Client: The target is an endoribonuclease L-PSP/chorismate mutase-like protein from Hypocreales, possibly a single domain of it.

Target sequence: MSSKQPVNRANFSSPLFSEAIIHNGLVYCSGKIGKDPKTGKLVGDDVAEQTKAALNLLASVLQAAGSDLTKMLKCNIFLTNMSDFAAMNAAYTAIVPDPKPARICVSVSDLGLGAKIEIDCIAIVQDAGYD

Starting minibinder: GIKVEISEEEAEKILDEVIEKAEKEGFKLLKKEVEKYPAYYLFRLKFKKDGDVWEATGSIDINNPNDFKLYLRNKKGILYAIEYKR

Predicted starting complex, target first:
Amino acid sequence: MSSKQPVNRANFSSPLFSEAIIHNGLVYCSGKIGKDPKTGKLVGDDVAEQTKAALNLLASVLQAAGSDLTKMLKCNIFLTNMSDFAAMNAAYTAIVPDPKPARICVSVSDLGLGAKIEIDCIAIVQDAGYD
Amino acid sequence: GIKVEISEEEAEKILDEVIEKAEKEGFKLLKKEVEKYPAYYLFRLKFKKDGDVWEATGSIDINNPNDFKLYLRNKKGILYAIEYKR
């Protein structure tokens, strides 16, 4: 018997993963790249625009889980080029409320669709401790 | 030019339209909280429907309000979304 709960928004379907899993008052979100949800393509080549789009997608998944960006505990950021660090941070700080979550940012060799950034997170969910 | 941000008054009007849609579907509003952040307004609401309490959360991007959705979730994990625009 599993006490974990999947969270998938109406337009999401995957045989590989859920958009998020809730367990013991925490929500664990799958990574998001800067896709336009209407086209399925990257919003553009600019890392700042991709950061905003990825965070907005995470925000939507968190809200569907009964959470939101103010409840993030940990945020993992993957860039394909560390030269984008300053532009990413500018977009990130404009969107993510204080207090900021714990965070790591590292470079990787490639991301889906040639994205410049991917972000995942863990957050608190209302009614923590329910199975 | 300078882009015109959605005011708190405009954001609450948009939220009120979505609350009316929820009420037509049998949800009764119990609690409403609105918080402003630099990039968006965040809403946290509670509703009651058929004996269940539903937690509802949504946010309005100050530069793109037409994509607003309010997500409603009960303790059983049943999820609804109510959209401002269709």
């Amino acid at each position: 018997m599993s006490s974990k709960q999947p969270v998938n928004r109406a337009n999401f379907s995957s045989p590989l993963f859920s958009e998020a899993i809730i367990h013991n008052g925490l929500v664990y979100c799958s990574g998001k790249i800067g896709k336009d949800p209407k086209t399925g393509k990257l919003v553009g080549d600019d890392v700042a625009e991709q950061t905003k789009a990825a965070l907005n997608l995470l925000a939507s998944v968190l809200q569907a889980a009964g959470s939101d960006l103010t409840k993030m505990l940990k945020c993992n950021i993957f860039l394909t080029n560390m030269s984008d660090f300053a532009a990413m941070n500018a977009a990130y700080t404009a969107i993510v409320p204080d207090p900021k979550p714990a965070r790591i940012c590292v470079s990787v060799s490639d991301l889906g669709l040639g994205a410049k950034i991917e972000i995942d997170c863990i957050a608190i969910v209302q009614d923590a401790g329910y199975d | 030019g300078i882009k015109v941000e959605i005011s708190e008054e405009e954001a609450e009007k948009i939220l009120d339209e979505v609350i009316e849609k929820a009420e037509k579907e049998g949800f009764k509003l119990l609690k409403k909280e609105v918080e402003k952040y630099p990039a968006y307004y965040l809403f946290r609401l509670k509703f009651k429907k058929d004996g269940d309490v539903w937690e509802a959360t949504g946010s309005i991007d100050i530069n793109n309000p037409n994509d607003f959705k309010l997500y409603l979730r009960n303790k059983k994990g049943i999820l609804y979304a109510i959209e401002y625009k269709r």

Every structure and outcome here is predicted, and none rests on measurement.

Does p.Tyr40Asp + p.Leu42Ser + p.Arg44Tyr + p.Asp61Gln improve binding, or is it a liability?

Consultant: It's a major predicted liability, so the starting design remains the baseline. There, the binder's Tyr40 and Leu42 rest against target Leu69 and Asp68, while its Arg44 and Asp61 form salt bridges with target Asp68 and Lys52. The candidate has no reliable docked position, and no single edit can be blamed.

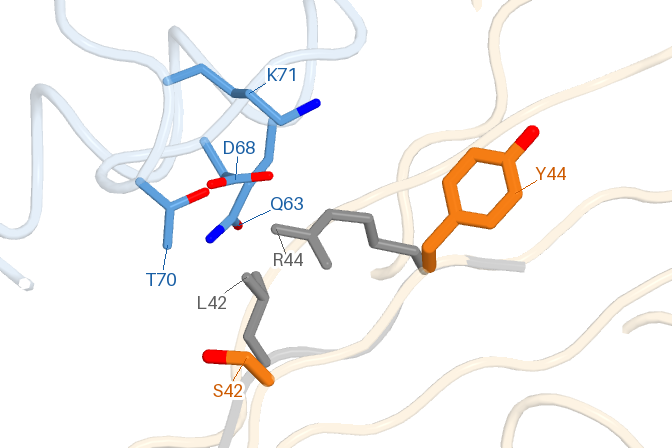
p.Arg44Tyr and p.Leu42Ser overlaid on the earlier pose near target Asp68 and Thr70, with old side chains gray, new ones orange and target residues blue. These views use one predicted model apiece and draw its polar contacts as dashes; the text counts only contacts that most of the models share.

Client: Should p.Glu55Leu bind worse than the baseline?

Consultant: No, it should bind far better, and it becomes the baseline. The third-strand glutamate only grazes target Gln126 and Asp127, whereas leucine settles against Gly129 and Tyr130. Binder Lys46 and Arg73 also gain hydrogen bonds to that tail. A nonpolar side chain probably suits this partly acidic stretch better than another negative charge.

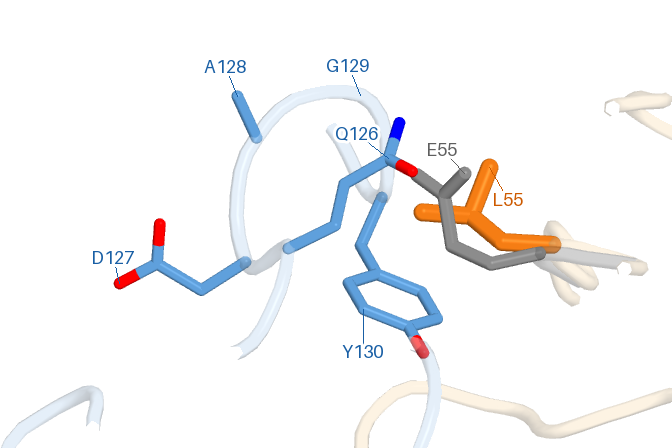
p.Glu55Leu beside target Gln126 through Tyr130.

Client: Tell me whether p.Lys75Arg affects binding.

Consultant: It doesn't appear to in the prediction, so lysine stays. Both side chains reach from a binder loop to target Tyr130. Arginine lacks lysine's salt bridge to target Asp131, which suggests that pairing contributes little.

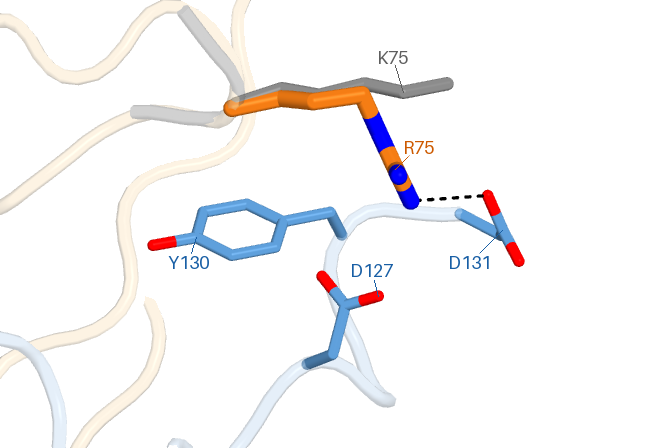
p.Lys75Arg near target Tyr130 and Asp131.

Client: Is p.Arg73Tyr an improvement or a liability?

Consultant: A severe predicted liability. Arg73, on the binder's fourth strand, hydrogen-bonds to the backbone of target Ala64 and lies against Ala65. With tyrosine, no convincing complex emerges. A rigid ring probably cannot replace a flexible hydrogen-bond donor at the end of this target helix.

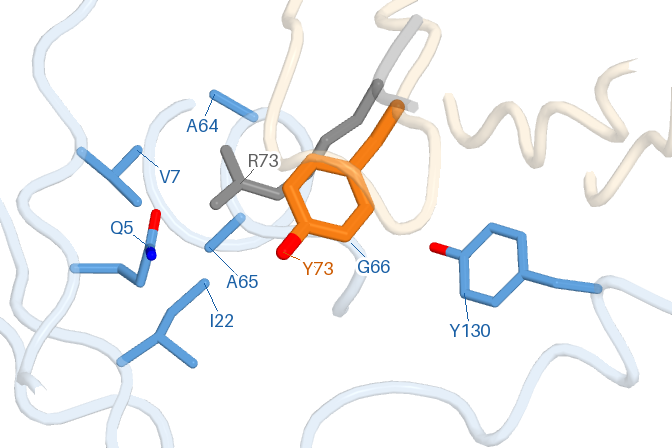
p.Arg73Tyr near target Gln5, Ala64 and Ala65.

Client: We're deciding what to keep, so should p.Tyr40Phe bind worse than the baseline?

Consultant: No, it should bind better, and it is carried forward. This second-strand ring keeps its contact with target Leu69 and now meets Pro97 too. Removing the hydroxyl plausibly lets it sit more snugly on that nonpolar patch.

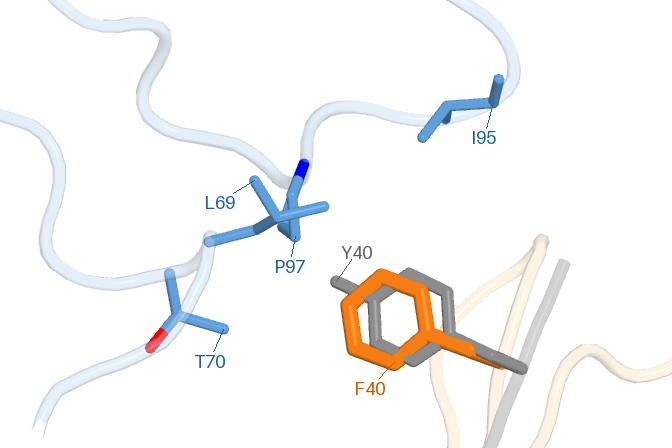
p.Tyr40Phe beside target Leu69 and Pro97.

Client: Does p.Leu42His affect binding?

Consultant: It seems to: predicted binding weakens sharply. Binder Leu42 rests against target Asp68, but with histidine the binder has no dependable placement. Despite the nearby charge, the position may need leucine's shape and nonpolar surface.

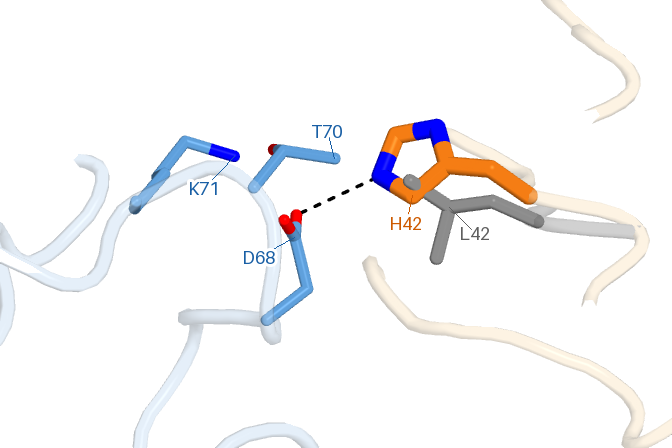
p.Leu42His near target Asp68, Thr70 and Lys71.

Client: Does p.Pro38Thr + p.Leu55Tyr + p.Ile60Leu + p.Asn74Ser help or hurt?

Consultant: It is predicted to hurt. Binder positions 38, 60 and 74 have little or no target contact either way. Tyr55 meets target Asp127 instead of Gly129 and Tyr130, and binder Lys46 loses Gly129. That makes the tyrosine a suspect, though this candidate doesn't isolate it.

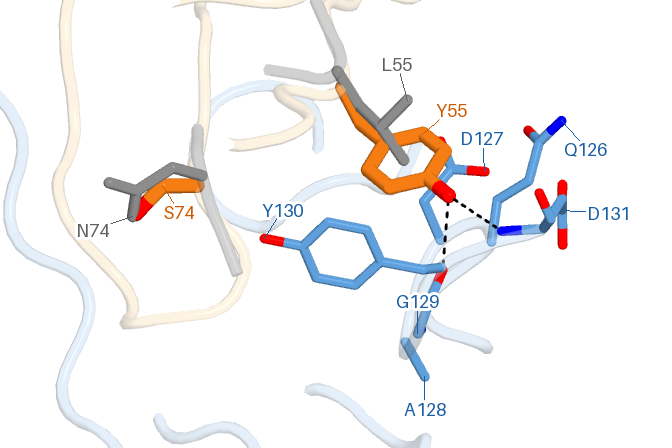
p.Leu55Tyr and p.Asn74Ser beside target Gln126 through Asp131.

Client: Should p.Asn74Met bind worse than the baseline?

Consultant: No, it should bind about the same, so asparagine stays. Either residue only brushes target Tyr130. Nearby contacts shift, including losses at target Gly129 and Gln5, without evident cost.

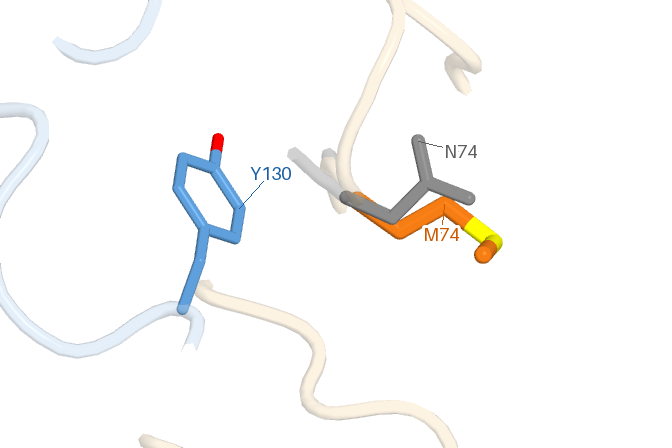
p.Asn74Met near target Tyr130.

Client: Tell me whether p.Ser59Pro affects binding.

Consultant: It seems to: modelled binding weakens greatly. Binder Ser59 hydrogen-bonds to target Gln63, which proline merely touches. Binder Thr57 also loses Gln63, and Tyr71 loses target Ser60. Proline has neither a hydroxyl nor a backbone NH, so it may both remove the bond and distort the third strand.

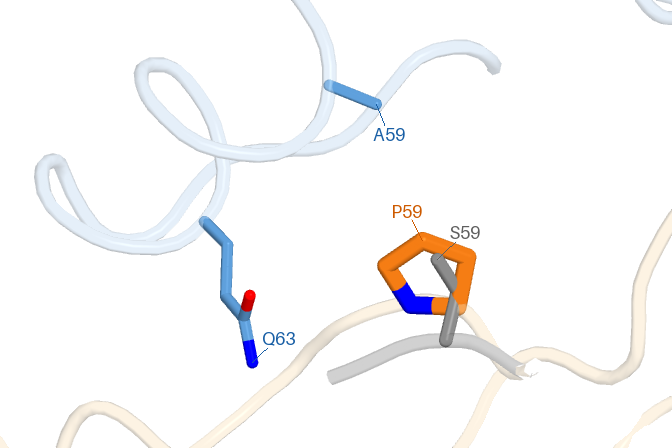
p.Ser59Pro beside target Ala59 and Gln63.

Client: Does p.Leu55Phe improve binding, or is it a liability?

Consultant: It's a predicted liability. The ring keeps target Tyr130 but trades Gly129 for Ala128, and binder Lys46 loses Gly129, as in the tyrosine candidate. Aromatic bulk seems to fit this tail less well than leucine.

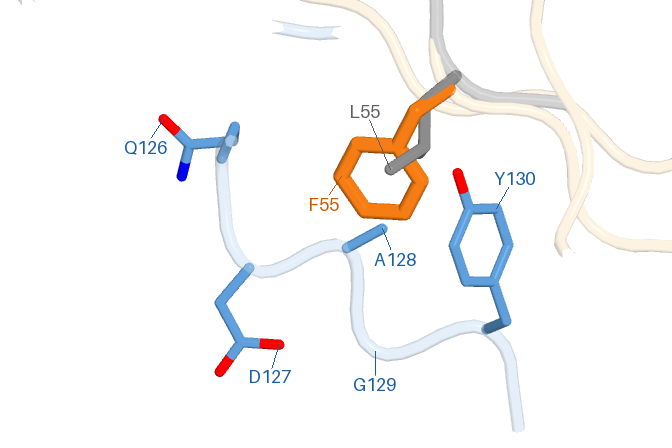
p.Leu55Phe beside target Ala128, Gly129 and Tyr130.

Client: Should p.Lys46Leu bind worse than the baseline?

Consultant: Yes, it should be worse. Lys46, on the binder's second strand, hydrogen-bonds to the backbone of target Gly129. Leucine makes no lasting contact, and binder Leu55 loses Gly129 too. The long lysine may help position the tail.

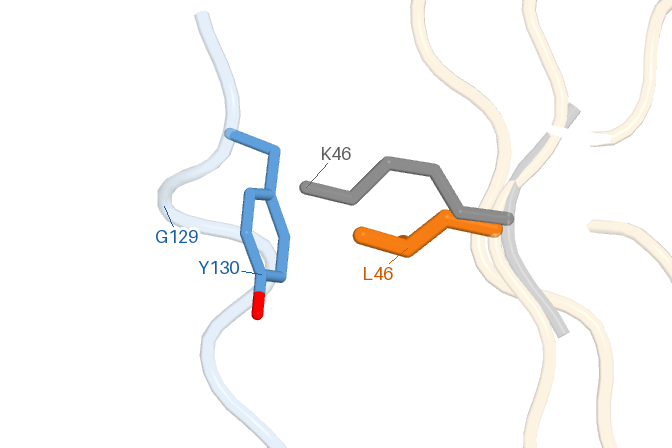
p.Lys46Leu near target Gly129 and Tyr130.

Client: Does p.Val53Ile affect binding?

Consultant: Not appreciably in the model, so valine stays. Both branched side chains lie against target Tyr130, and the extra carbon finds no new partner.

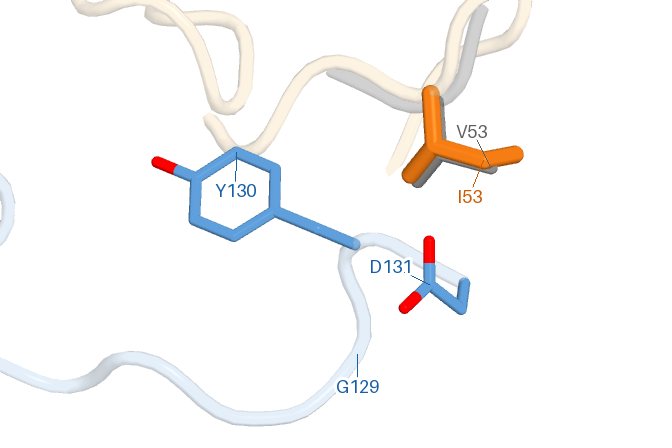
p.Val53Ile near target Gly129 through Asp131.

Client: Is p.Phe40Leu an improvement or a liability?

Consultant: A large predicted liability. Leucine still touches target Leu69 and Pro97, but binder Arg44 loses its salt bridge to Asp68, and binder Thr57 and Ser59 lose Gln63. New contacts elsewhere don't compensate. The ring may set how the whole binder sits.

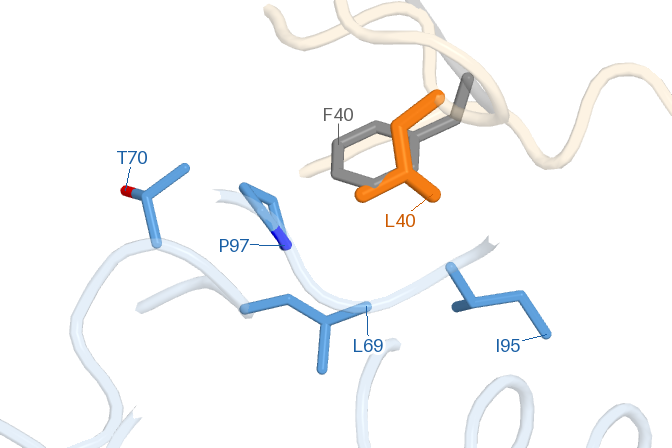
p.Phe40Leu beside target Leu69 and Pro97.

Client: Should p.Lys75Asp bind worse than the baseline?

Consultant: No, about the same is expected, and lysine stays. Aspartate keeps the contact with target Tyr130. Even reversing the charge is tolerated, so this loop position appears permissive.

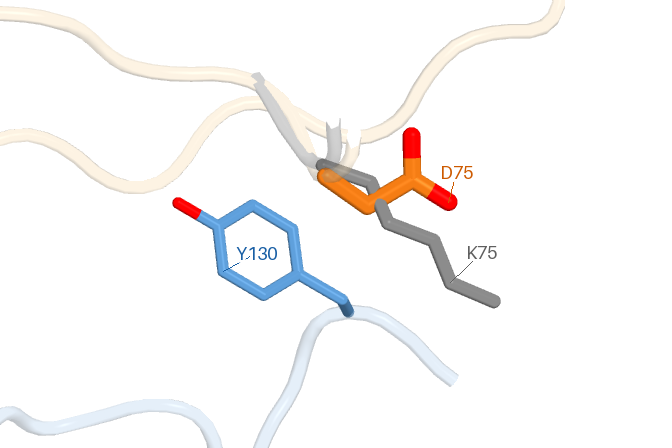
p.Lys75Asp near target Tyr130.

Client: Tell me whether p.Arg73Phe affects binding.

Consultant: It seems to: predicted binding falls steeply. Phenylalanine touches target Gly66 but gives up arginine's hydrogen bonds to Gln5 and the Ala64 backbone, along with the Ala65 contact. As with tyrosine, a ring appears to be a poor substitute.

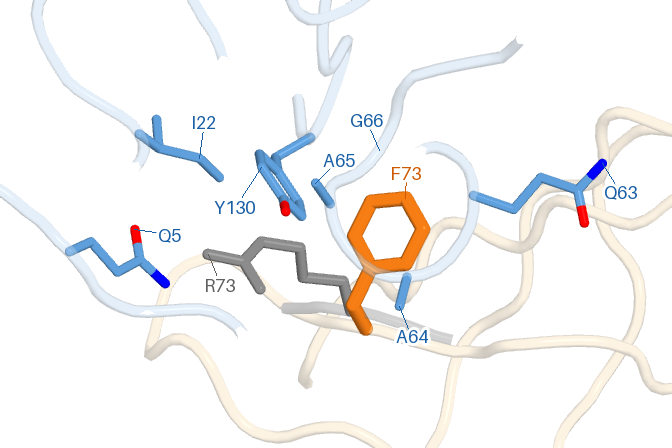
p.Arg73Phe near target Gln5, Ala64, Ala65 and Gly66.

Client: Does p.Tyr71Glu help or hurt?

Consultant: It is predicted to hurt badly. Tyr71, on the binder's fourth strand, spans target Arg9, Ser60, Gln63 and Ala64. Glutamate keeps only Ala64 and forms no salt bridge with Arg9, while binder Arg73 loses hydrogen bonds. Broad ring coverage seems more valuable here than complementary charge.

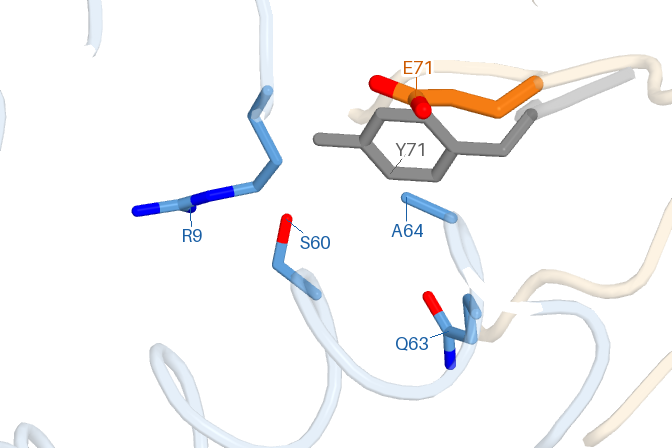
p.Tyr71Glu among target Arg9, Ser60, Gln63 and Ala64.

Client: Should p.Phe40Thr bind worse than the baseline?

Consultant: Yes, it should be far worse. Threonine loses target Leu69 and Pro97, and neighboring binder Ala39 loses Ile95. It is probably too short and polar to cover the patch.

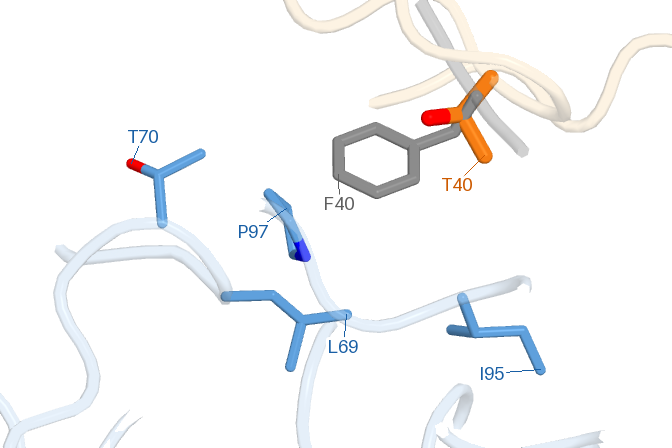
p.Phe40Thr near target Leu69, Ile95 and Pro97.

Client: Does p.Tyr37Phe affect binding?

Consultant: It doesn't appear to in the prediction, so tyrosine stays. Either ring on the binder's first strand lies against target Thr70 and Pro97. Here, unlike position 40, the hydroxyl seems immaterial.

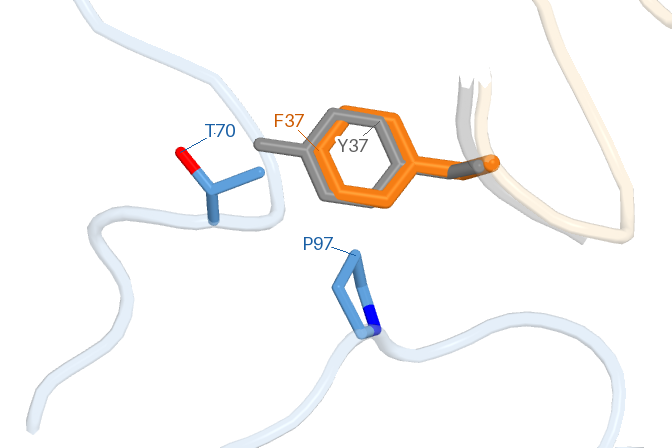
p.Tyr37Phe beside target Thr70 and Pro97.

Client: Does p.Thr57Val + p.Lys75Arg + p.Tyr80Lys + p.Arg86Pro improve binding, or is it a liability?

Consultant: It improves predicted binding and becomes the baseline. Binder Val57 keeps target Gln63 and adds Gly66, while Arg75 trades Tyr130 for a salt bridge with Asp131. Binder Arg44 gains a hydrogen bond to the Gly66 backbone and no longer sits near the like charge of target Lys71. Positions 80 and 86 stay clear of the target. Valine is a plausible contributor, since p.Lys75Arg was neutral alone, but the credit belongs to the set.

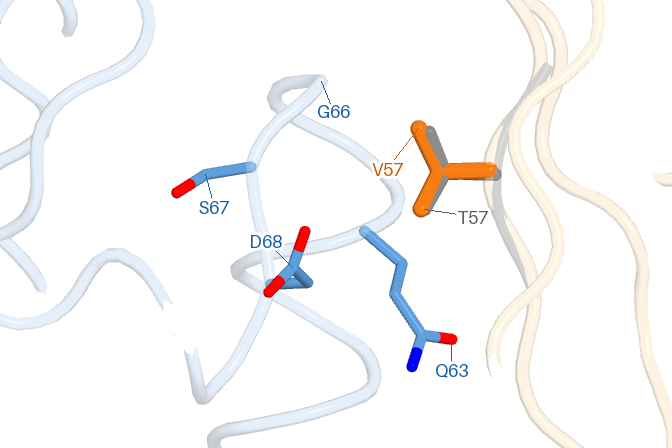
p.Thr57Val beside target Gln63 and Gly66.

Client: Which design is best overall?

Consultant: That last candidate, carrying p.Tyr40Phe + p.Glu55Leu + p.Thr57Val + p.Lys75Arg + p.Tyr80Lys + p.Arg86Pro. It is predicted to bind far better than the start, with a confidently modelled interface.

Final sequence: GIKVEISEEEAEKILDEVIEKAEKEGFKLLKKEVEKYPAFYLFRLKFKKDGDVWLAVGSIDINNPNDFKLYLRNRKGILKAIEYKP

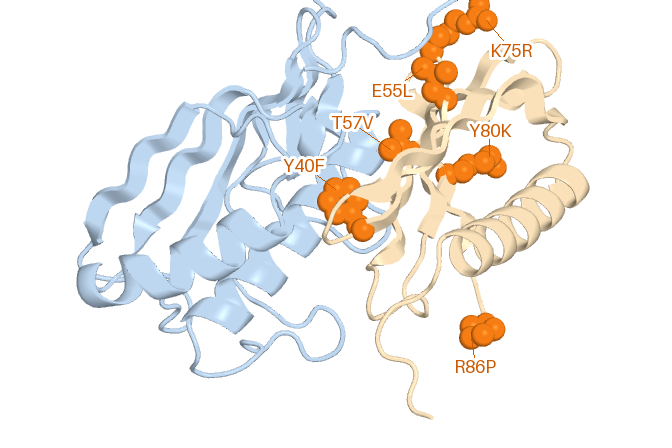
The whole final complex, with the target pale blue, the binder pale orange and side chains that differ from the start as orange spheres.

Client: What does this target want from a binder?

Consultant: The predictions favor an aromatic ring at binder position 40, preferably phenylalanine, over target Leu69 and Pro97, and leucine at 55 against the tail around Gly129. Along the target helix carrying Gln63 and Ala64, they favor the binder's broad Tyr71 and hydrogen-bonding Ser59 and Arg73. Binder Leu42 and Lys46 are also worth keeping. Val57 and the salt bridges from binder Arg44 and Asp61 belong to the best model, though none is tested alone.

Binder positions 37, 53, 74 and 75 tolerate the substitutions tried. The predictions argue against leucine or threonine at 40, histidine at 42, leucine at 46, glutamate at 55 or 71, proline at 59, and aromatic rings at 55 or 73.